Client: The target is thioredoxin: MADSVKEFTDANWKSEVLDSTTPVIVDFWAPWCGPCRMLAPTIEKLAAEFGDKVKVGKLNTDENTDTPGGLRISAIPTVLVFHGGKEVDRLVGVNPLNKFKDALEKLGVEA
The starting minibinder is: GLSLKELQERYVEVMEKNGLEYQEYFFPFKLAVKRKKGIEEVIEKLEEALKEEKDEEVRELFEAMIEFLRAQ

Computed backbone of the complex, before any changes:
């Protein structure tokens, strides 16, 4: 469980997210954000269910400001879906697991 | 005025009392401060919110956030 959710940073963004060969799910969060903590179990379930078919990780916006600024993230939690180096979906707020699964199904990815 | 840390602590207290709907204000505020970009846009967003906000604690928080931004 802990090993299935990756840590994304400004420093590793290109290599881990933009250059990824699989779709990438990115949870933008901060330690002070209560709703972000509410979403965390759902992100863990998503990672566990999809395994190597999807790269799932989190980016701490207190520690990494360039990436969320450049992507114009305006609220947290926000989950982005990347495919082929491009943002293909954006899910703002606390969303249930099926919303993320629906987003991946649009890319032809199923657990 | 309050420091960034004091504003964050105050924000958390206010959100615990009033629910989670105000998350959309503190994140862009903190991001703008840390990046030193987009400060005026955040001020405008807070000023617009103040036109309709009636909760005195929320109003005081937003006003303190604007004061902080203007001192940047």
């Amino acid at each position: 469980m802990a090993d299935s959710v990756k840590e994304f940073t400004d420093a590793n963004w290109k290599s881990e997210v933009l250059d990824s060969t699989t779709p990438v799910i990115v949870d933008f969060w901060a330690p002070w954000c209560g709703p972000c903590r509410m979403l965390a179990p759902t992100i863990e379930k998503l990672a566990a269910e999809f395994g190597d078919k999807v790269k799932v990780g989190k980016l701490n916006t207190d520690e990494n400001t360039d990436t969320p600024g450049g992507l114009r993230i305006s609220a947290i939690p926000t989950v982005l879906v990347f495919h082929g180096g491009k943002e293909v979906d954006r899910l703002v707020g606390v969303n249930p697991l099926n919303k993320f699964k629906d987003a991946l199904e649009k890319l032809g990815v199923e657990a | 005025g309050l420091s960034l840390k004091e504003l964050q602590e105050r924000y958390v207290e206010v959100m615990e009392k009033n629910g989670l709907e105000y998350q959309e204000y503190f994140f862009p505020f903190k991001l703008a401060v840390k990046r030193k970009k987009g400060i005026e846009e955040v001020i405008e967003k807070l000023e617009e919110a103040l036109k309709e906000e009636k909760d005195e604690e929320v109003r005081e928080l937003f006003e303190a956030m604007i004061e902080f931004l203007r001192a940047q």

Consultant: Every structure and outcome here is a computed prediction, not a laboratory measurement.

Client: What does F27→S, in the binder's second helix, do?

Consultant: The modelled interface deteriorates sharply. Binder F27 lies against target W32, T61, I73, S74, A75 and I76, and with serine no reliable binding arrangement emerges. A small polar side chain probably cannot fill this largely nonpolar patch.

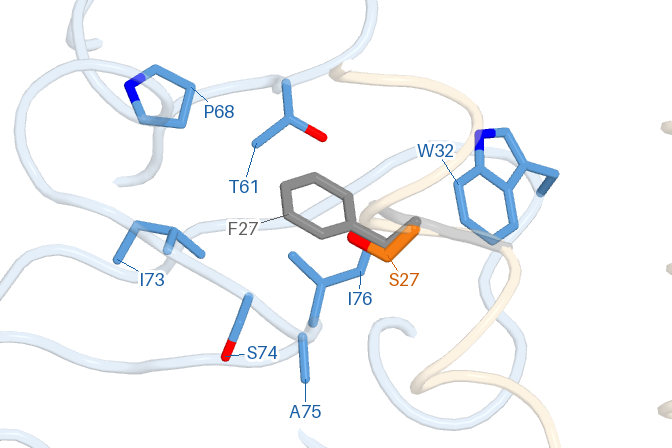
F27→S overlaid on the earlier pose, with the old side chain gray, the new one orange, and target residues including W32, I73 and I76 blue. The close-ups each come from a single predicted structure, whose polar contacts are dashed; only those that persist from model to model count as bonds in the text.

Client: How about Y11→W/L31→N/K34→T/R35→Y, across the first two helices?

Consultant: That is a large predicted loss. In the starting design, still our incumbent, binder Y11 touches target W32, while binder L31, K34 and R35 gather around target T65, the arginine hydrogen bonding to its backbone. The candidate has no dependable placement, and no single mutation can be blamed.

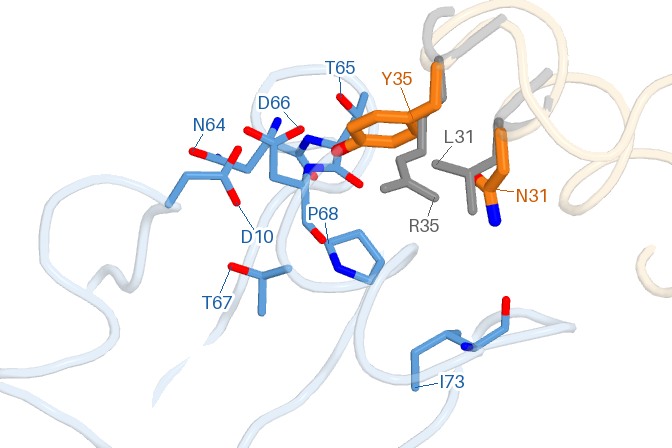
R35→Y and L31→N on the earlier pose, near target T65, D66 and P68.

Client: And V12→A/F27→H/L31→I/R35→Y?

Consultant: It is expected to be a much weaker binder, with no settled position on the target. Binder V12 only grazes target W32, but the other mutations put a more polar ring at the central position 27 and alter two side chains lying against target T65. Any of them could contribute.

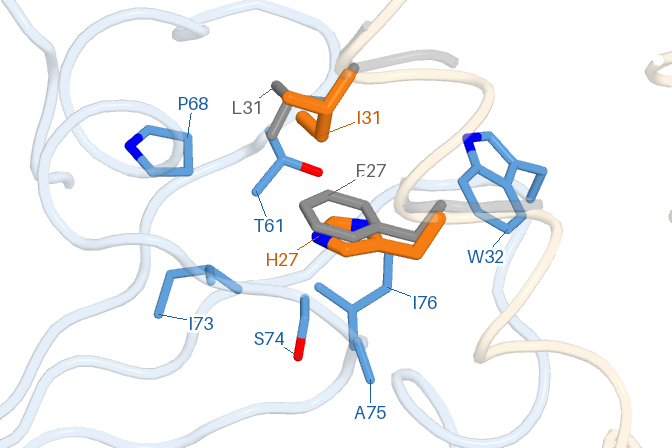
F27→H and L31→I on the earlier pose, with target W32, P68 and I73.

Client: What about L20→W/F27→V/L31→M/R35→A, which includes the loop between those helices?

Consultant: This candidate is a poorer predicted binder. The loop tryptophan reaches target W32 and C33 as well as P35. However, valine at 27 gives up target T61, I73 and A75, methionine at 31 loses target T65, and alanine at 35 makes no lasting contact. Extra packing at the edge apparently cannot repay those losses.

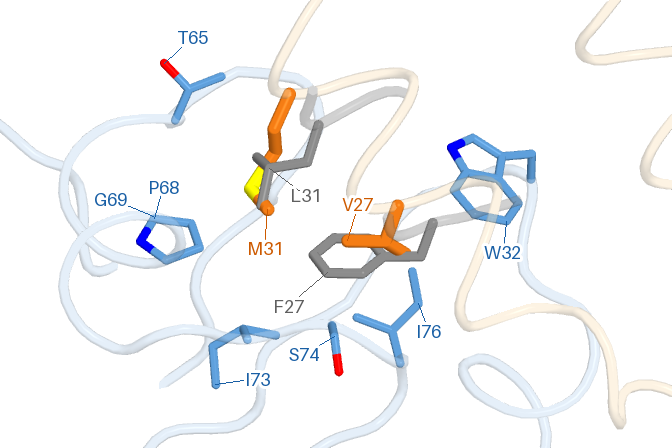
F27→V and L31→M beside target W32, P68, S74 and I76.

Client: What happens with P28→L, in the second helix?

Consultant: The modelled interface improves greatly, and this candidate becomes the incumbent. Proline only brushes target S74, whereas leucine rests against it. Binder V12 also settles against target W32, and binder E24 against target A75. Proline lacks the backbone NH that helical hydrogen bonding needs, so leucine may help by steadying the helix as well as by reaching farther.

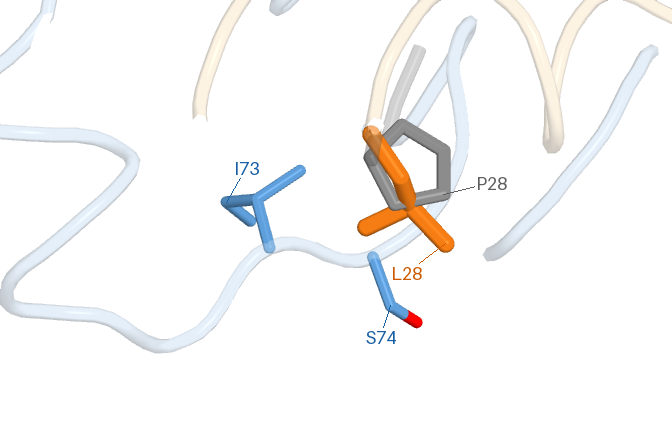
P28→L next to target I73 and S74.

Client: On that background, how does F27→M fare?

Consultant: It brings a large predicted loss, and no convincing complex forms. Methionine is hydrophobic, but its flexible chain probably cannot replace the broad, flat ring lying between target W32 and the target loop from I73 to I76.

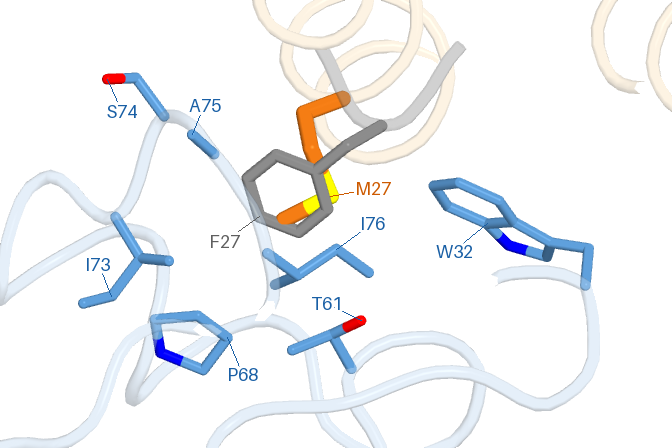
F27→M among target W32, T61, I73 and I76.

Client: And K30→A, a turn along the same helix?

Consultant: The candidate is a far poorer predicted binder. Binder K30 lies along target W32 and forms a salt bridge with target D62. Alanine has neither the reach nor the charge, which plausibly explains why the binder's placement becomes uncertain.

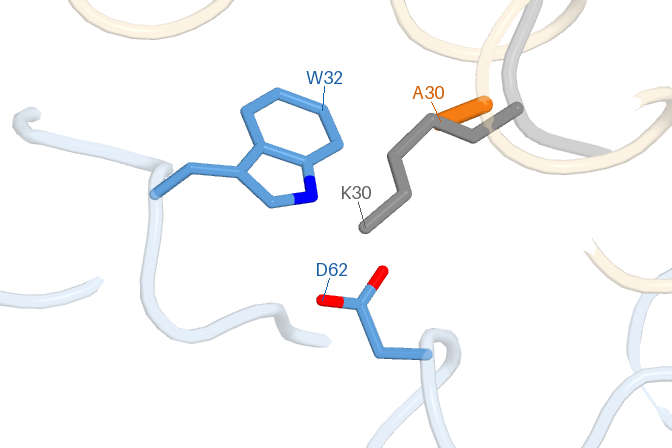
K30→A with target W32 and D62.

Client: What comes of V12→L/E21→V/L28→M/K34→P?

Consultant: The modelled interface deteriorates. Positions 12 and 28 now only skim target W32 and S74, respectively, and loop position 21 leaves target P35. Proline at 34 still touches target T65 but loses lysine's hydrogen bond to the backbone of target D62. It may also strain the helix, though these effects cannot be separated.

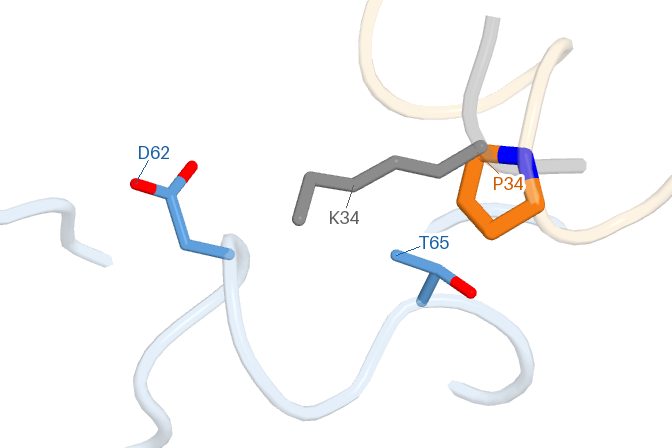
K34→P beside target D62 and T65.

Client: How does V12→F/Q23→Y/E24→N/K34→H compare?

Consultant: A much weaker binder is expected. Tyrosine at 23 spreads from target P35 onto W32, C33 and I76, and asparagine at 24 hydrogen bonds to the backbone of target I76. Yet binder Q8, Y11 and K30 all lose target W32, and position 34 loses its bond to target D62. The new rings may displace the side chains already surrounding the tryptophan.

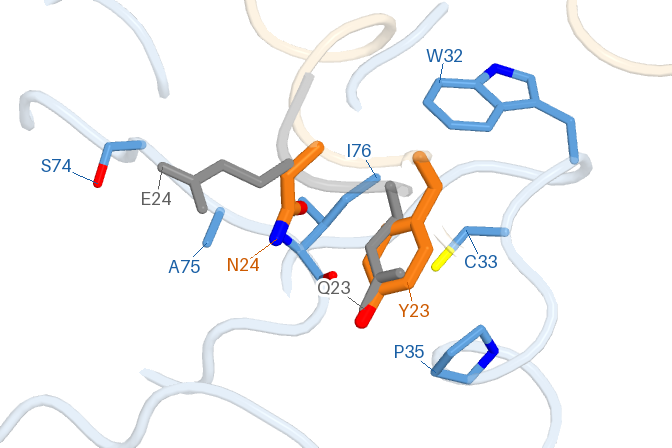
Q23→Y and E24→N with target W32, P35, A75 and I76.

Client: What about Q8→M/F26→Q/F27→L/L31→Q?

Consultant: The predicted loss is large, and no trustworthy pose remains. In the incumbent, binder Q8, F26 and F27 all touch target W32, and binder L31 touches target T65. Removing two aromatic rings together probably strips away much of the tryptophan's cover.

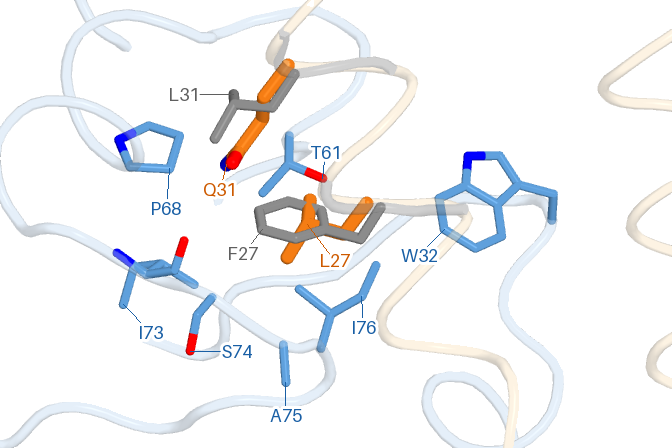
F27→L and L31→Q on the earlier pose, near target W32, P68 and I73.

Client: What does Y11→F do in the first helix?

Consultant: The modelled interface deteriorates badly, although only a hydroxyl is removed. The ring still meets target W32, but other contacts shift: binder V12 loses that tryptophan, binder E24 loses target A75, and binder Q23 moves from target P35 to W32 and I76. The contacts do not clearly explain so large an effect.

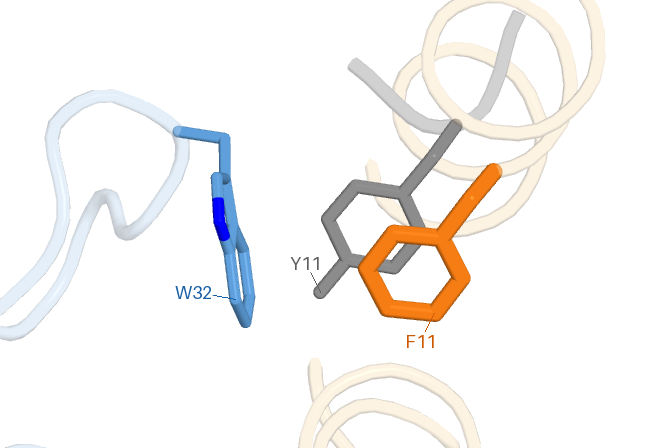
Y11→F beside target W32.

Client: And F27→N?

Consultant: It is expected to be a far weaker binder and cannot be placed with confidence. Asparagine's short polar amide seems a poor substitute for a ring that spans target W32, I73 and I76.

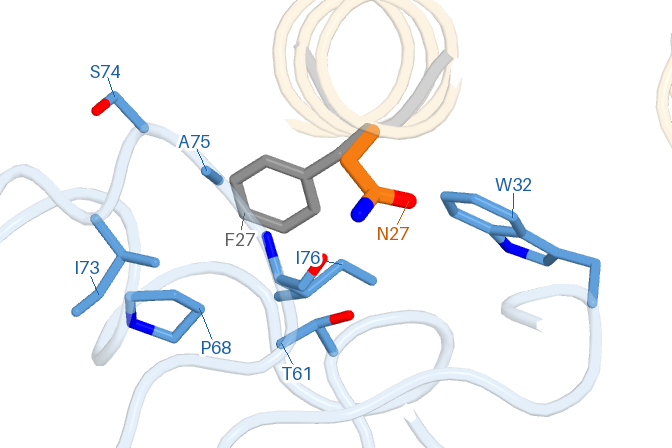
F27→N on the earlier pose, among target W32, T61, I73 and I76.

Client: How about L31→I, in the second helix?

Consultant: That gives a large predicted loss. Isoleucine still touches target T65, but binder V12 and E24 lose target W32 and A75, respectively, and binder Q23 shifts toward target I76. Branching close to the backbone may change how the helix sits, though the local contacts leave the cause unclear.

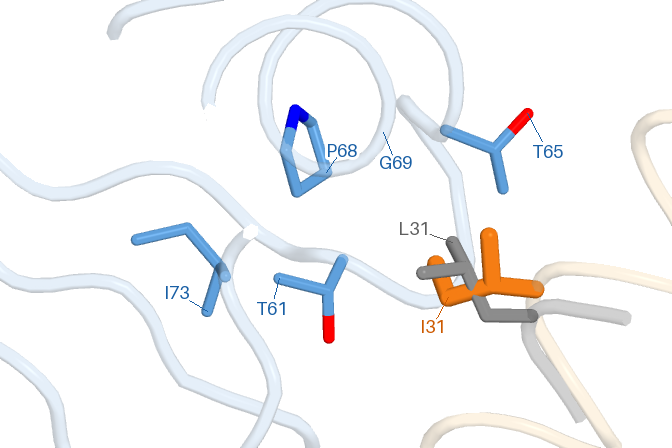
L31→I near target T65, P68 and I73.

Client: What follows from Q23→T/L31→M/R35→G/E63→R?

Consultant: The result is a poorer predicted binder. Threonine adds a hydrogen bond to the backbone of target I76, methionine reaches target P68, and binder K36 pairs with target D66. Against that, glycine abandons arginine's contacts with target T65 and G69 and may loosen the helix. Position 63, in the fourth helix, has no lasting target contact either way.

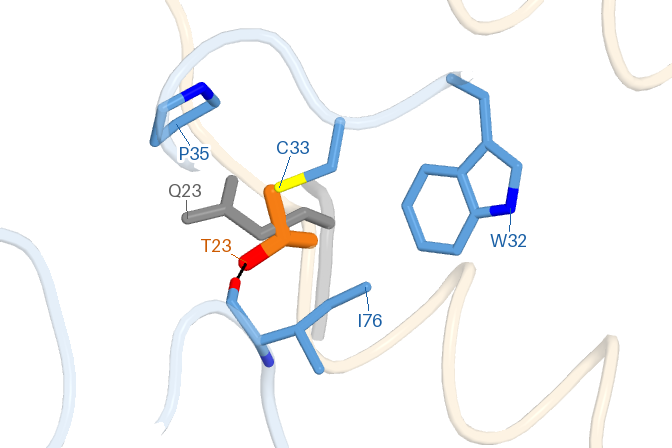
Q23→T with target W32, P35 and I76.

Client: And Q8→A/E24→A/F26→Y/K34→R?

Consultant: Here the modelled interface deteriorates steeply. Alanine at 8 loses target W32, and alanine at 24 scarcely reaches target A75. Tyrosine at 26 keeps target W32, while arginine at 34 touches target D62 without lysine's hydrogen bond to its backbone. Trimming the supporting side chains may be part of the cost.

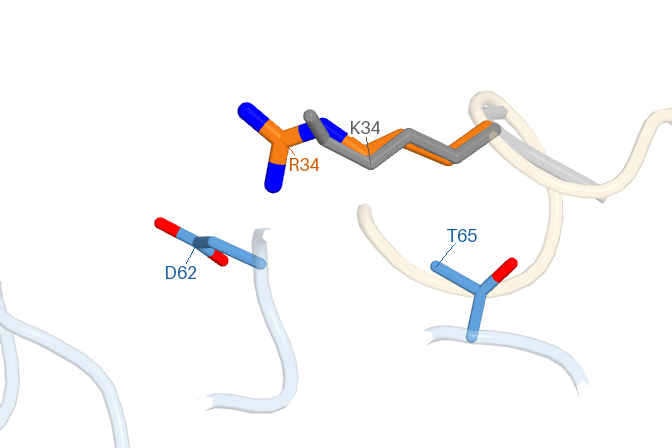
K34→R beside target D62 and T65.

Client: How does E16→Y/Q23→F/L31→H/R35→H turn out?

Consultant: It is a much poorer predicted binder, with no well-defined pose. In the incumbent, binder E16 grazes target R37, binder Q23 meets target P35, and binder L31 and R35 lie against target T65. Rigid rings may fit poorly where these flexible chains sit, but no one mutation is singled out.

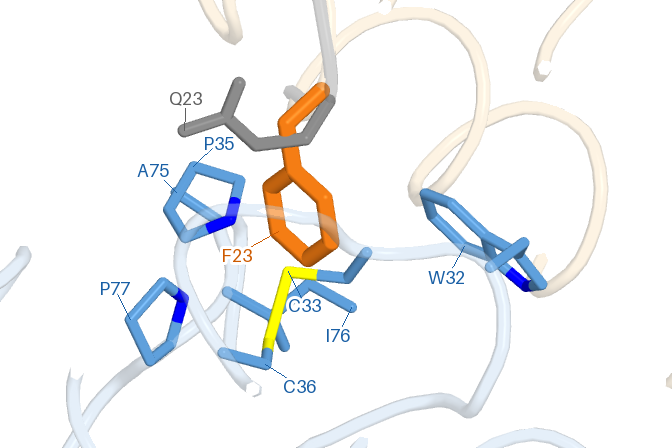
Q23→F on the earlier pose, near target W32, P35 and I76.

Client: What about M15→E/L20→S/Q23→T/E24→R, in and around the loop?

Consultant: This candidate is expected to be a stronger binder and becomes the incumbent. Positions 15 and 20 previously have no lasting contact; now glutamate hydrogen bonds to the backbone of target G34 and serine rests against target P35. Position 23 moves from target P35 to W32, and arginine at 24 keeps target A75. Binder V12 loses target W32, and binder K34 its hydrogen bond to target D62. Polar side chains may suit this rim with its accessible backbone, but the credit belongs to the set.

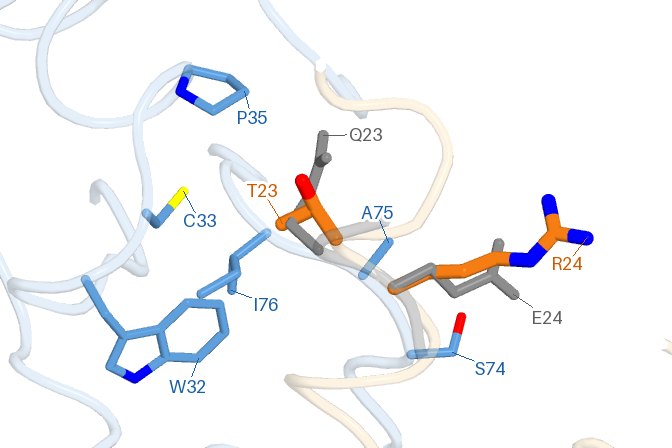
Q23→T and E24→R with target W32, P35 and A75.

Client: From there, what does R35→W do in the second helix?

Consultant: It produces a large predicted loss. Tryptophan keeps arginine's contacts with target T65 and G69 and even adds a hydrogen bond to target D66, so the contacts do not explain the outcome. Perhaps a flexible, positive side chain better suits the neighbourhood of that acidic residue.

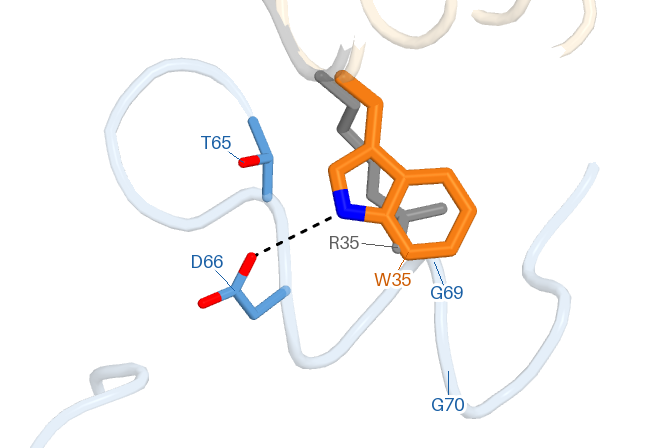
R35→W beside target T65, D66 and G69.

Client: And Y11→W/F26→V/F27→W/L31→M?

Consultant: The modelled interface deteriorates severely. Tryptophan at 27 keeps phenylalanine's partners, reaches target P68 and hydrogen bonds to target T61; methionine also reaches target P68, and valine stays against target W32. However, binder positions 8 and 11 leave target W32, and binder E15 loses its bond to target G34. The added bulk may push the first helix away.

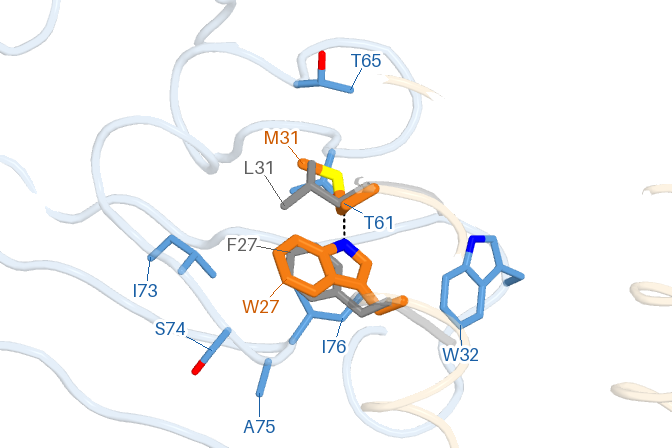
F27→W and L31→M among target W32, T61, T65 and I73.

Client: Which design is best overall?

Consultant: The incumbent carrying M15→E/L20→S/Q23→T/E24→R/P28→L is a far better predicted binder than the start, and its interface is modelled with confidence.
Its sequence is: GLSLKELQERYVEVEEKNGSEYTRYFFLFKLAVKRKKGIEEVIEKLEEALKEEKDEEVRELFEAMIEFLRAQ

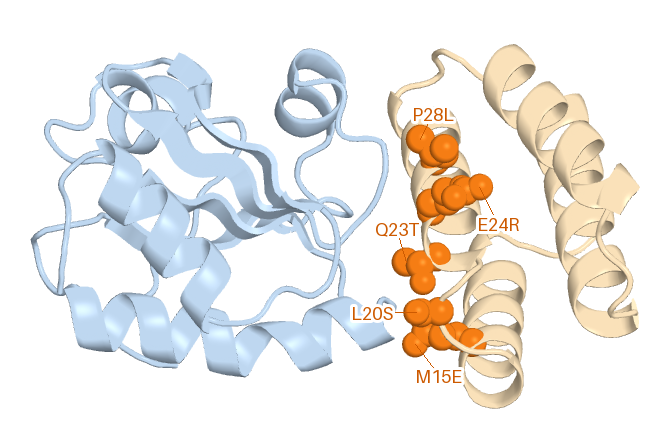
The whole final complex, with the target pale blue, the binder pale orange, and side chains that differ from the start as orange spheres.

Client: What does this target want from a binder?

Consultant: The predictions favor enclosing target W32 with binder Q8, Y11, T23, F26, F27 and K30. Phenylalanine at 27 links that tryptophan to the target loop from I73 to I76, and serine, methionine and asparagine each fail to replace it. Position 30 favors a long, positive side chain that reaches target D62, and position 11 prefers tyrosine to phenylalanine.

Along the second helix, they favor leucine over proline at 28, against target S74. Around target T65, they prefer leucine to isoleucine at 31 and arginine to tryptophan at 35. At the rim, binder E15, S20, T23 and R24 are favored as a group, meeting target G34, P35, W32 and A75.

They argue against shrinking the central side chains or adding several bulky rings at once. Extra contacts and hydrogen bonds often accompany a predicted loss, so each addition is best judged by whether the existing contacts around target W32 and T65 survive it, and even that is no guarantee.